Q: How can a small helical binder grip a site that mixes greasy side chains, a loop's backbone and charges of both signs? The protein in question is a TPM domain-containing protein from Betaproteobacteria.

Target: MQLKRALKHLCTPDFVALKAFPAATLDRIEQAIGCSERTHRGELRFALEAGMEPVDVLRGMTPRDRALQLFAALRVWDTEENSGVLVYLQLVDRRIEIVADRGIARLVAQAQWDAICRRMEAAFRGGDFVGGTLAAVGEITQLLAQHFPAGDANPDELPDRPAIIA

Starting minibinder: SRSARLAFLRAILEKAVRFEGRLIDEYERVAAEGDDEDDEEEAEFLSVLIQAMKAVIRELREYLDSQ

Here is the predicted structure of the unmutated complex.
């Protein structure tokens, strides 16, 4: 029973995501992901959401649960080496979740992903959405390049631009 | 500003109407499929919440229409 949390999600309009991440910021993130993908053969996707569906929140959906749903819906699993990574930003709960597919999850301890999430959350608490996100892209890029360095293989790419979940 | 506040409230009204519809769907699912004490309690909770949301939506709509 999470009525108070559900009301917080209800009372946050979808356009709040665009205020926190205006088009210019999304352009910069898109460019950073594009540059990142020249150094590795994995895939990196961002998704941003203001309010989740309040009924789902009322029933106890966590930001992690939502990230797993979005991993499937955005087809982050659709990589040749199971090397997709989703970064999910839940703006109402002020939580960041990273879902790594099996190909990289067995090579990178969950604690490393969690540390990246905590640093992003700290930057966001300081109001630095752009800097926090770009730093996270750099950190994830290093992990992907270490384990899946770029070669001649050109698997299907996921979109570089962050998805705005409405 | 007044314009920004009204736009915010209209967005909230939209979300509230959708929430009410989702609650009604959930209530109907529990009522049709549920047959134990926990399901009766959930249906009661959902019914009370739906009533509250209908009242809030009515008041908010009336306020916005008067602006």
């Amino acid at each position: 029973m999470q009525l108070k949390r559900a009301l917080k999600h209800l009372c946050t309009p979808d356009f709040v995501a665009l205020k926190a991440f205006p088009a210019a910021t999304l352009d910069r993130i898109e460019q950073a992901i594009g540059c990142s993908e020249r150094t590795h053969r994995g895939e990196l996707r961002f998704a941003l959401e203001a309010g989740m569906e309040p009924v789902d929140v009322l029933r106890g959906m966590t930001p992690r649960d939502r990230a797993l749903q979005l991993f499937a819906a955005l087809r982050v699993w659709d990589t040749e080496e199971n090397s997709g990574v989703l970064v999910y930003l839940q703006l109402v709960d002020r939580r960041i979740e990273i879902v790594a597919d099996r190909g990289i999850a067995r090579l990178v301890a969950q604690a490393q992903w969690d540390a990246i999430c905590r640093r992003m959350e700290a930057a966001f608490r300081g109001g630095d959405f752009v800097g926090g996100t770009l730093a996270a892209v750099g950190e994830i890029t290093q992990l992907l390049a270490q384990h899946f360095p770029a070669g001649d293989a050109n698997p299907d790419e996921l979109p570089d631009r962050p998805a705005i979940i409405a | 500003s007044r314009s920004a506040r009204l736009a915010f409230l209209r967005a909230i009204l939209e979300k509230a109407v959708r929430f009410e519809g989702r609650l009604i769907d959930e209530y109907e699912r529990v009522a049709a499929e549920g047959d134990d004490e926990d399901d009766e309690e959930e249906a009661e909770f959902l019914s009370v919440l739906i009533q509250a949301m209908k009242a809030v939506i009515r008041e908010l709509r009336e306020y916005l229409d008067s602006q």

A: It has to cover nonpolar surface without stranding polar groups. The target offers a stretch from Leu10 to Phe15 and a patch from Glu53 to Arg59. The binder's first helix spans both, while its second meets the latter. All structures and binding effects here are computed rather than measured, and may be mistaken.

Q: Does A7K+F8Y sacrifice binding strength?

A: No, predicted strength improves, and this design becomes the current lead. In the first helix, Ala7 has no steady contact, whereas Lys7 reaches target Phe15. Tyr8 keeps Phe8's contact with target Pro13, adds Phe15 and hydrogen-bonds to the backbone of Cys11, although binder Lys15 loses its backbone bond to target Thr12. Either substitution could supply the gain.

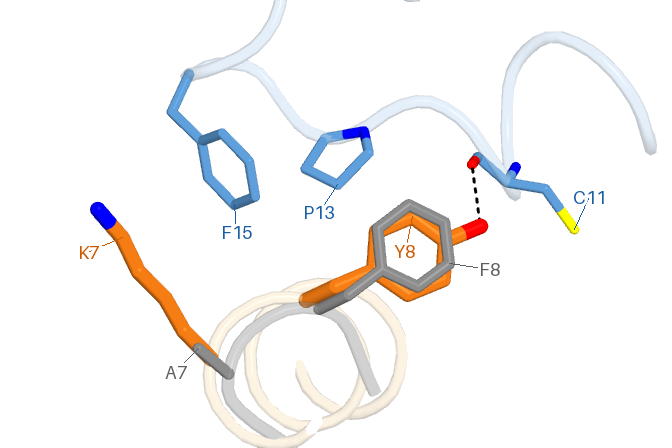
A7K+F8Y is shown near target Cys11, Pro13 and Phe15, with old side chains gray, new ones orange and target residues blue. These views use one predicted model apiece and draw its polar contacts as dashes; the description keeps to bonds found in a majority of the models.

Q: What is the impact of Y8F+A11S?

A: Predicted strength falls sharply, with no reliable bound arrangement. Tyr8 gives up its hydroxyl, and Ala11, which lies against target Pro13 and Phe15, turns polar. Since the starting design binds in the model with Phe8, suspicion falls on Ser11, though it is not isolated.

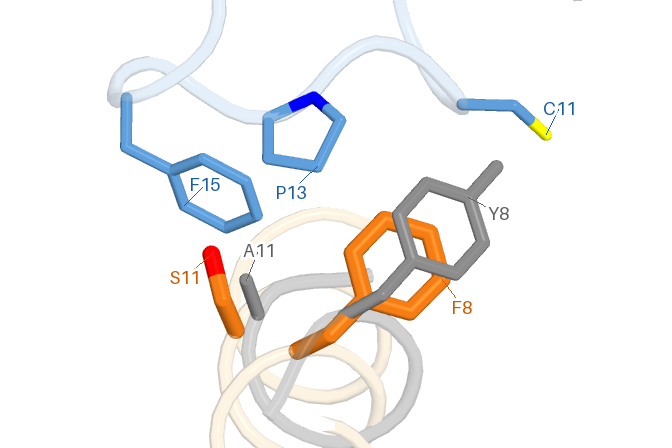
Y8F+A11S is shown beside target Cys11, Pro13 and Phe15.

Q: Is K15L+E42Q predicted to improve on the current lead?

A: No, it is a large step backward, and the binder cannot be placed with confidence. In the lead, Lys15 touches target Leu10 and Thr12 and pairs with Asp14. Glu42, in the second helix, touches target Met1 and pairs with Arg59. Neutral replacements can form neither salt bridge, which may contribute.

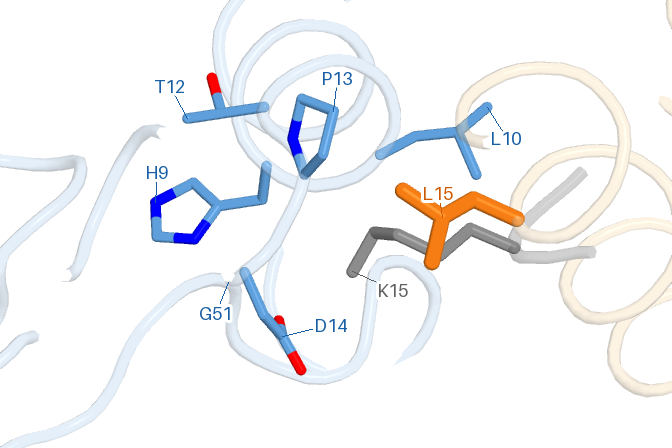
K15L is shown among target Leu10, Thr12 and Asp14.

Q: How does R18E+E42A affect the thermodynamic favourability of binding?

A: It drops steeply in the prediction, leaving the docking uncertain. Binder Arg18 forms a salt bridge with target Glu53, so glutamate there could turn attraction into repulsion. Ala42 also lacks the reach and charge to engage target Met1 and Arg59.

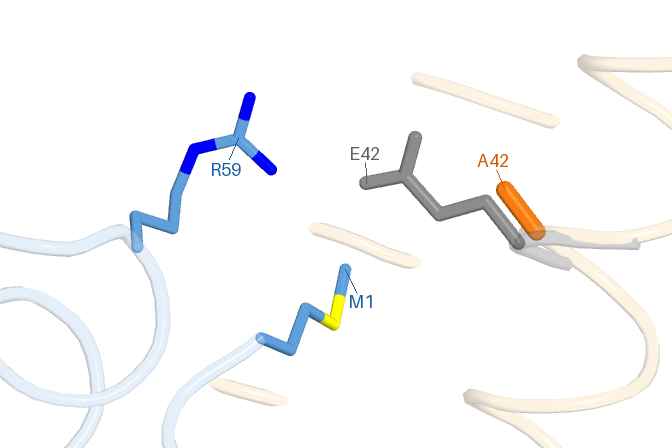
E42A is laid onto the earlier design's pose, near target Met1 and Arg59.

Q: Would K7Q+K15P be a step backward?

A: Yes, modelled binding worsens greatly, and no trustworthy complex emerges. Gln7 replaces the lysine resting on target Phe15. Pro15 is the likelier problem, since proline lacks a backbone NH and tends to kink a helix, here just where it meets target Leu10 and Thr12.

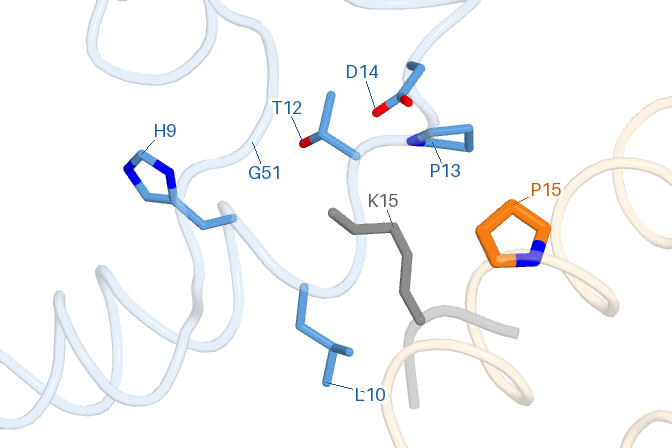
K15P is shown by target Leu10, Thr12, Pro13 and Asp14.

Q: Which way does A11L+E26A shift affinity?

A: Predicted affinity moves far downward, with no settled binding mode. Leucine may be too bulky where Ala11 fits against target Pro13 and Phe15. Further along the first helix, Ala26 gives up Glu26's packing and salt bridge with target Arg59, so the blame cannot be assigned.

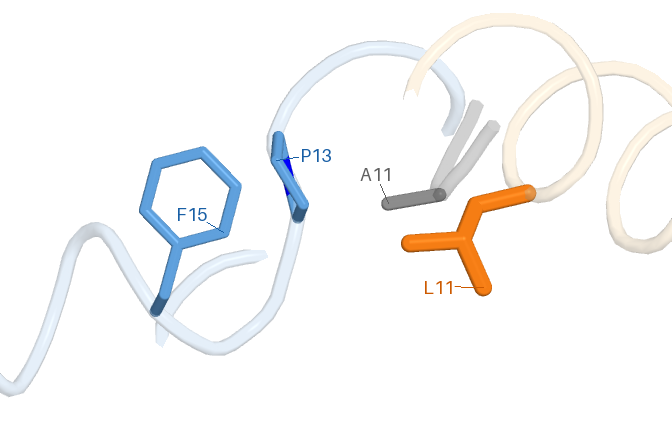
A11L is shown next to target Pro13 and Phe15.

Q: Does F19D+E42R cost binding strength?

A: Yes, heavily in the prediction, and the fit becomes unreliable. Binder Phe19 links the two parts of the site by contacting target Leu10, Pro54 and Val55. Aspartate would put a charge among these nonpolar groups, which is usually costly. Arg42 also reverses the charge facing target Arg59.

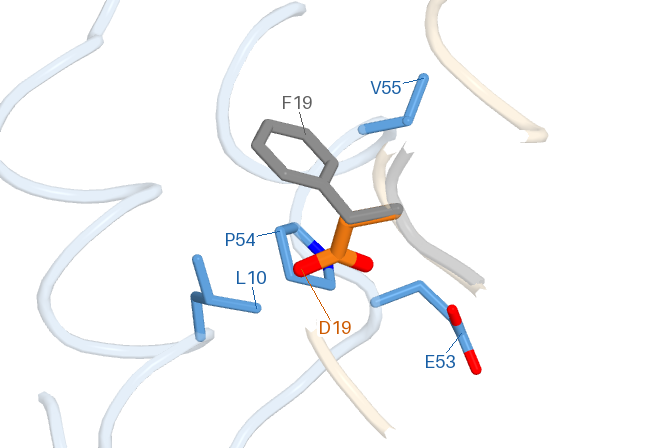
F19D is laid onto the earlier design's pose, with target Leu10, Pro54 and Val55.

Q: What impact does Y8V+A11W+L23I+E42W have?

A: Computed strength decreases greatly, without a credible docked structure. Val8 cannot make Tyr8's hydrogen bond to target Cys11, and Trp11 may crowd target Pro13 and Phe15. Ile23 reshapes a contact with target Val55, while Trp42 removes the charge partner of target Arg59. Their effects cannot be separated.

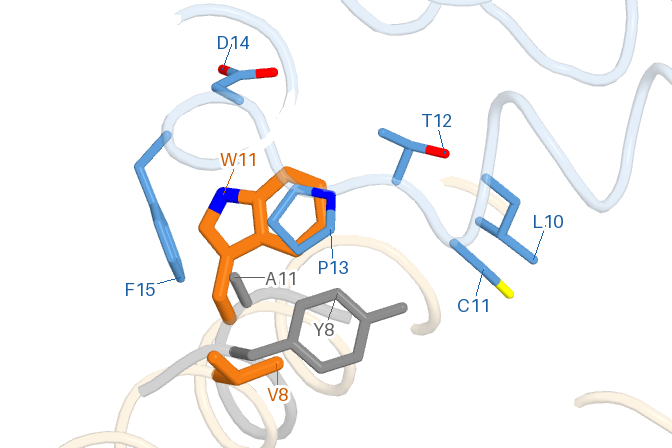
Y8V+A11W is shown against target Cys11, Pro13 and Phe15.

Q: Is K15Y+R22A expected to beat the current lead?

A: No, it is predicted to fall far behind, with its placement unresolved. Tyr15 puts a rigid ring where flexible lysine follows the target loop. Ala22 removes an arginine that pairs with target Glu53 and Asp56 and lies against Val55. Crowding, lost contacts or both could be responsible.

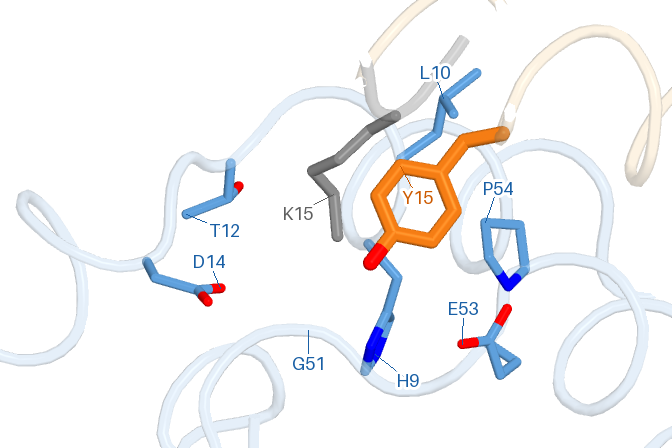
K15Y is shown near target Leu10, Thr12 and Asp14.

Q: What does F19L+F45Y do to the favourability of binding?

A: It goes down sharply in the model, which finds no dependable complex. Leu19 may be too small to span target Leu10, Pro54 and Val55. In the second helix, Phe45 sits against target Met1 and Leu58, where tyrosine's hydroxyl might lack a partner.

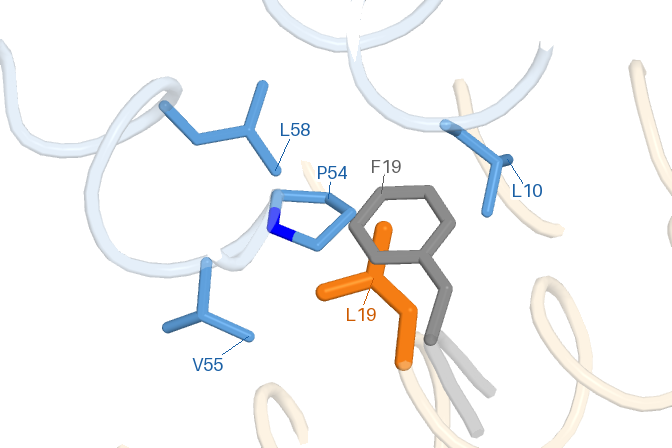
F19L is shown with target Leu10, Pro54, Val55 and Leu58.

Q: Would R18A+R22G set the binder back?

A: No, the prediction is more like standing still, and the current lead stays. Ala18 makes no lasting contact, and Gly22 only grazes target Val55. Their salt bridges to target Glu53 and Asp56 vanish, while binder Lys15 trades its pairing with target Asp14 for contact with Pro13. These bridges apparently add little, perhaps because water competes for the charges. That points toward Tyr15 in the earlier K15Y+R22A design.

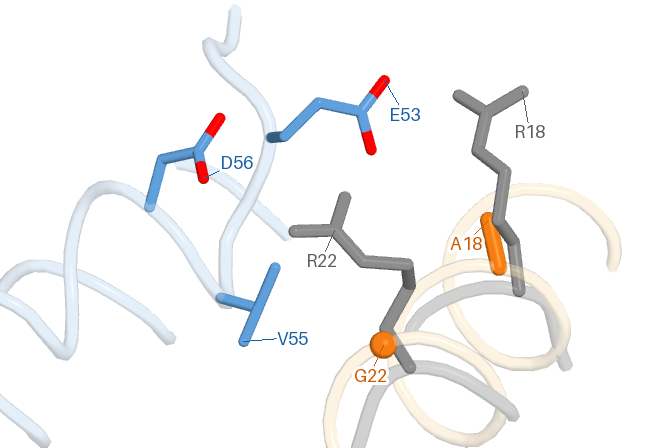
R18A+R22G is shown opposite target Glu53, Val55 and Asp56.

Q: In which direction does R22D+E42R move affinity?

A: Upward in the prediction, and both substitutions enter the current lead. Asp22 still touches target Val55 but swaps two salt bridges for a like charge near Glu53. Arg42 loses Glu42's contacts with target Met1 and Arg59. The binder's Lys15 bridge and some packing by Leu23 and Glu26 also disappear. The contacts do not explain this gain, though it suggests Asp19 was the main problem in F19D+E42R.

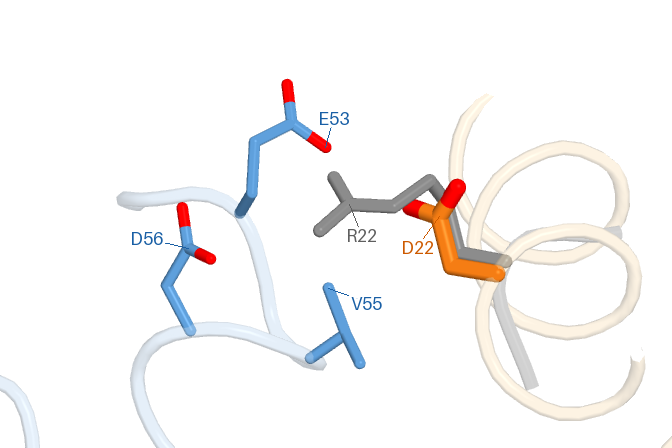
R22D is shown near target Glu53, Val55 and Asp56.

Q: Does R18K+E26V give up binding strength?

A: No, predicted strength rises, making this design the current lead. Lys18 retains Arg18's packing against target Glu53 without the salt bridge. Val26 exchanges Glu26's bridge to target Arg59 for glancing contact with Val55 and Arg59. Again the reason is unclear from the contacts, but neither bridge seems essential.

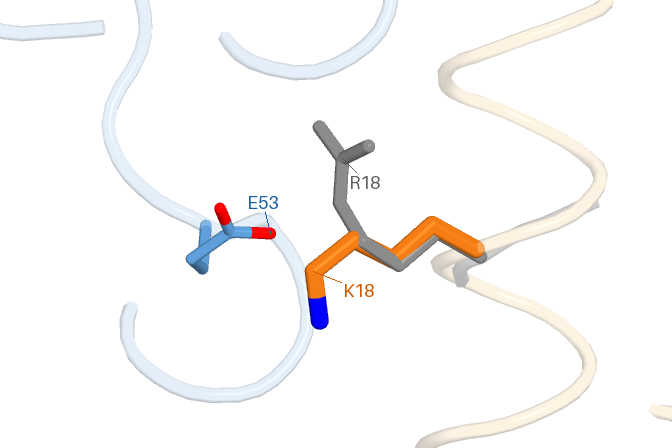
R18K is shown beside target Glu53.

Q: What is the impact of K7R+I12L+K15N+R42E?

A: Predicted strength increases, and all four substitutions carry forward. Arg7 keeps the contact with target Phe15. Leu12 touches target Leu10 and Cys11, where isoleucine touches Cys11 and Pro13. Asn15 replaces lysine's packing with a hydrogen bond to the backbone of target Leu10, and Glu42 recovers target Met1 and Arg59. Binder Tyr8 and Val26 gain packing on target Cys11 and Arg59 respectively, while Lys18 loses its packing on Glu53 but pairs with its charge. A closer fit around the loop is plausible, though no single change earns the credit.

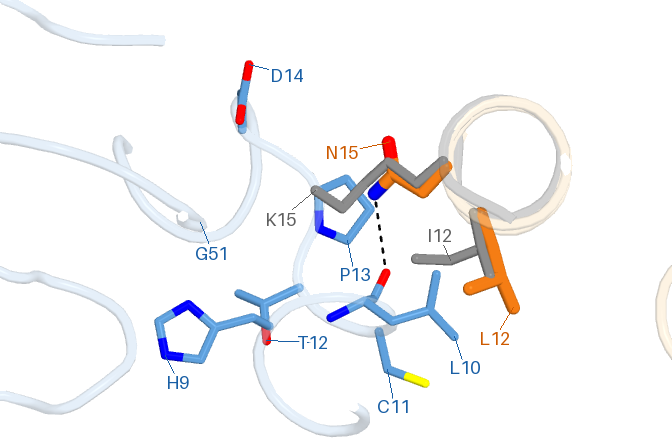
I12L+K15N is shown along target Leu10, Cys11, Thr12 and Pro13.

Q: Is N15Y+F19L+L23W+E42W predicted to be an improvement?

A: No, it is far worse in the model, and its position on the target is uncertain. Tyr15 replaces the amide bonded to target Leu10, Leu19 shrinks the central ring to a branched chain, and Trp42 forfeits the bridge to target Arg59. Trp23 adds bulk where leucine just brushes target Val55 and Leu58. Tyr15, Leu19 and Trp42 each recur from poorly scoring designs, always with other substitutions.

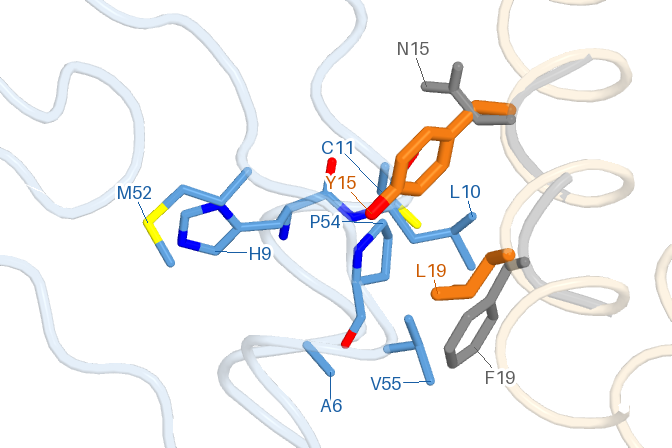
N15Y+F19L is laid onto the earlier design's pose, near target Leu10, Pro54 and Val55.

Q: How does E42Q+M53A affect the favourability of binding?

A: It goes down in the prediction, so the current lead stays. Gln42 still touches target Met1 but loses the bridge to Arg59. Shortening binder Met53 removes its contact with target Leu10. Binder Phe45 and Leu49 also lose target Leu3, and Tyr8 loses packing on Cys11, although Leu23 gains target Val55. Since an earlier design improves without the Glu42 bridge, lost nonpolar packing is the likelier cause.

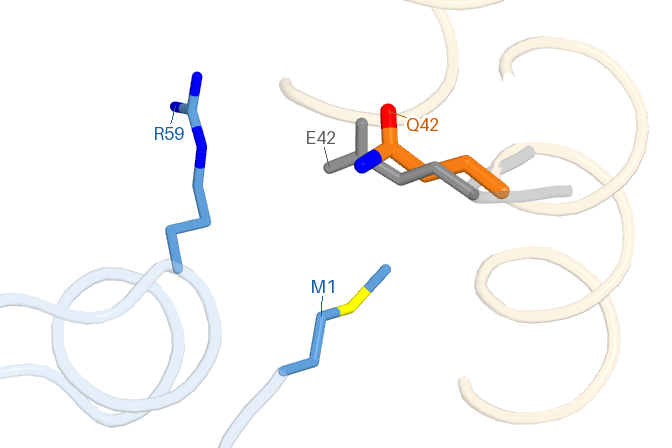
E42Q is shown with target Met1 and Arg59.

Q: Which design is best overall?

A: The one produced by K7R+I12L+K15N+R42E, with a confidently modelled interface and far better predicted binding than the start. Its net changes are A7R+F8Y+I12L+K15N+R18K+R22D+E26V.

Final sequence: SRSARLRYLRALLENAVKFEGDLIDVYERVAAEGDDEDDEEEAEFLSVLIQAMKAVIRELREYLDSQ

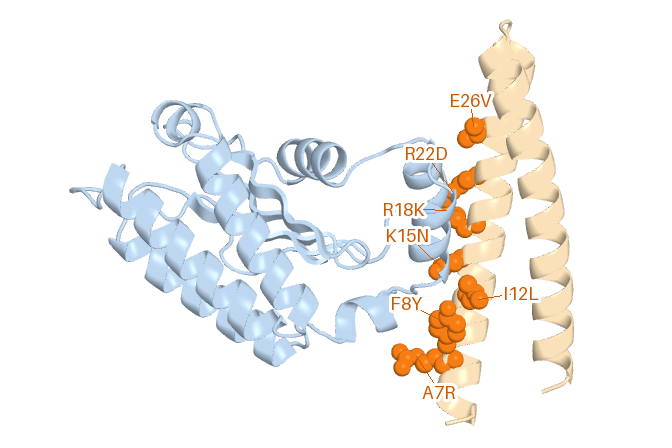
The whole final complex shows the target in pale blue, the binder in pale orange and side chains differing from the start as orange spheres.

Q: What does this target want from a binder?

A: The predictions favor nonpolar packing supported by hydrogen bonds to the target backbone. On the binder's first helix, that means Phe19 across target Leu10, Pro54 and Val55, Leu12 against Leu10 and Cys11, small Ala11 against Pro13, and a long side chain at 7 reaching Phe15. Binder Tyr8 and Asn15 bond to the backbone of target Cys11 and Leu10. On the second helix, hydrophobic Phe45, Leu49 and Met53 together cover target Met1, Leu3, Leu10 and Leu58.

Salt bridges from binder positions 18, 22, 26 and 42 look negotiable. Although every design combines substitutions, the predictions argue against bulk or polarity at 11, proline, leucine or tyrosine at 15, a smaller or charged residue at 19, and trimming Met53.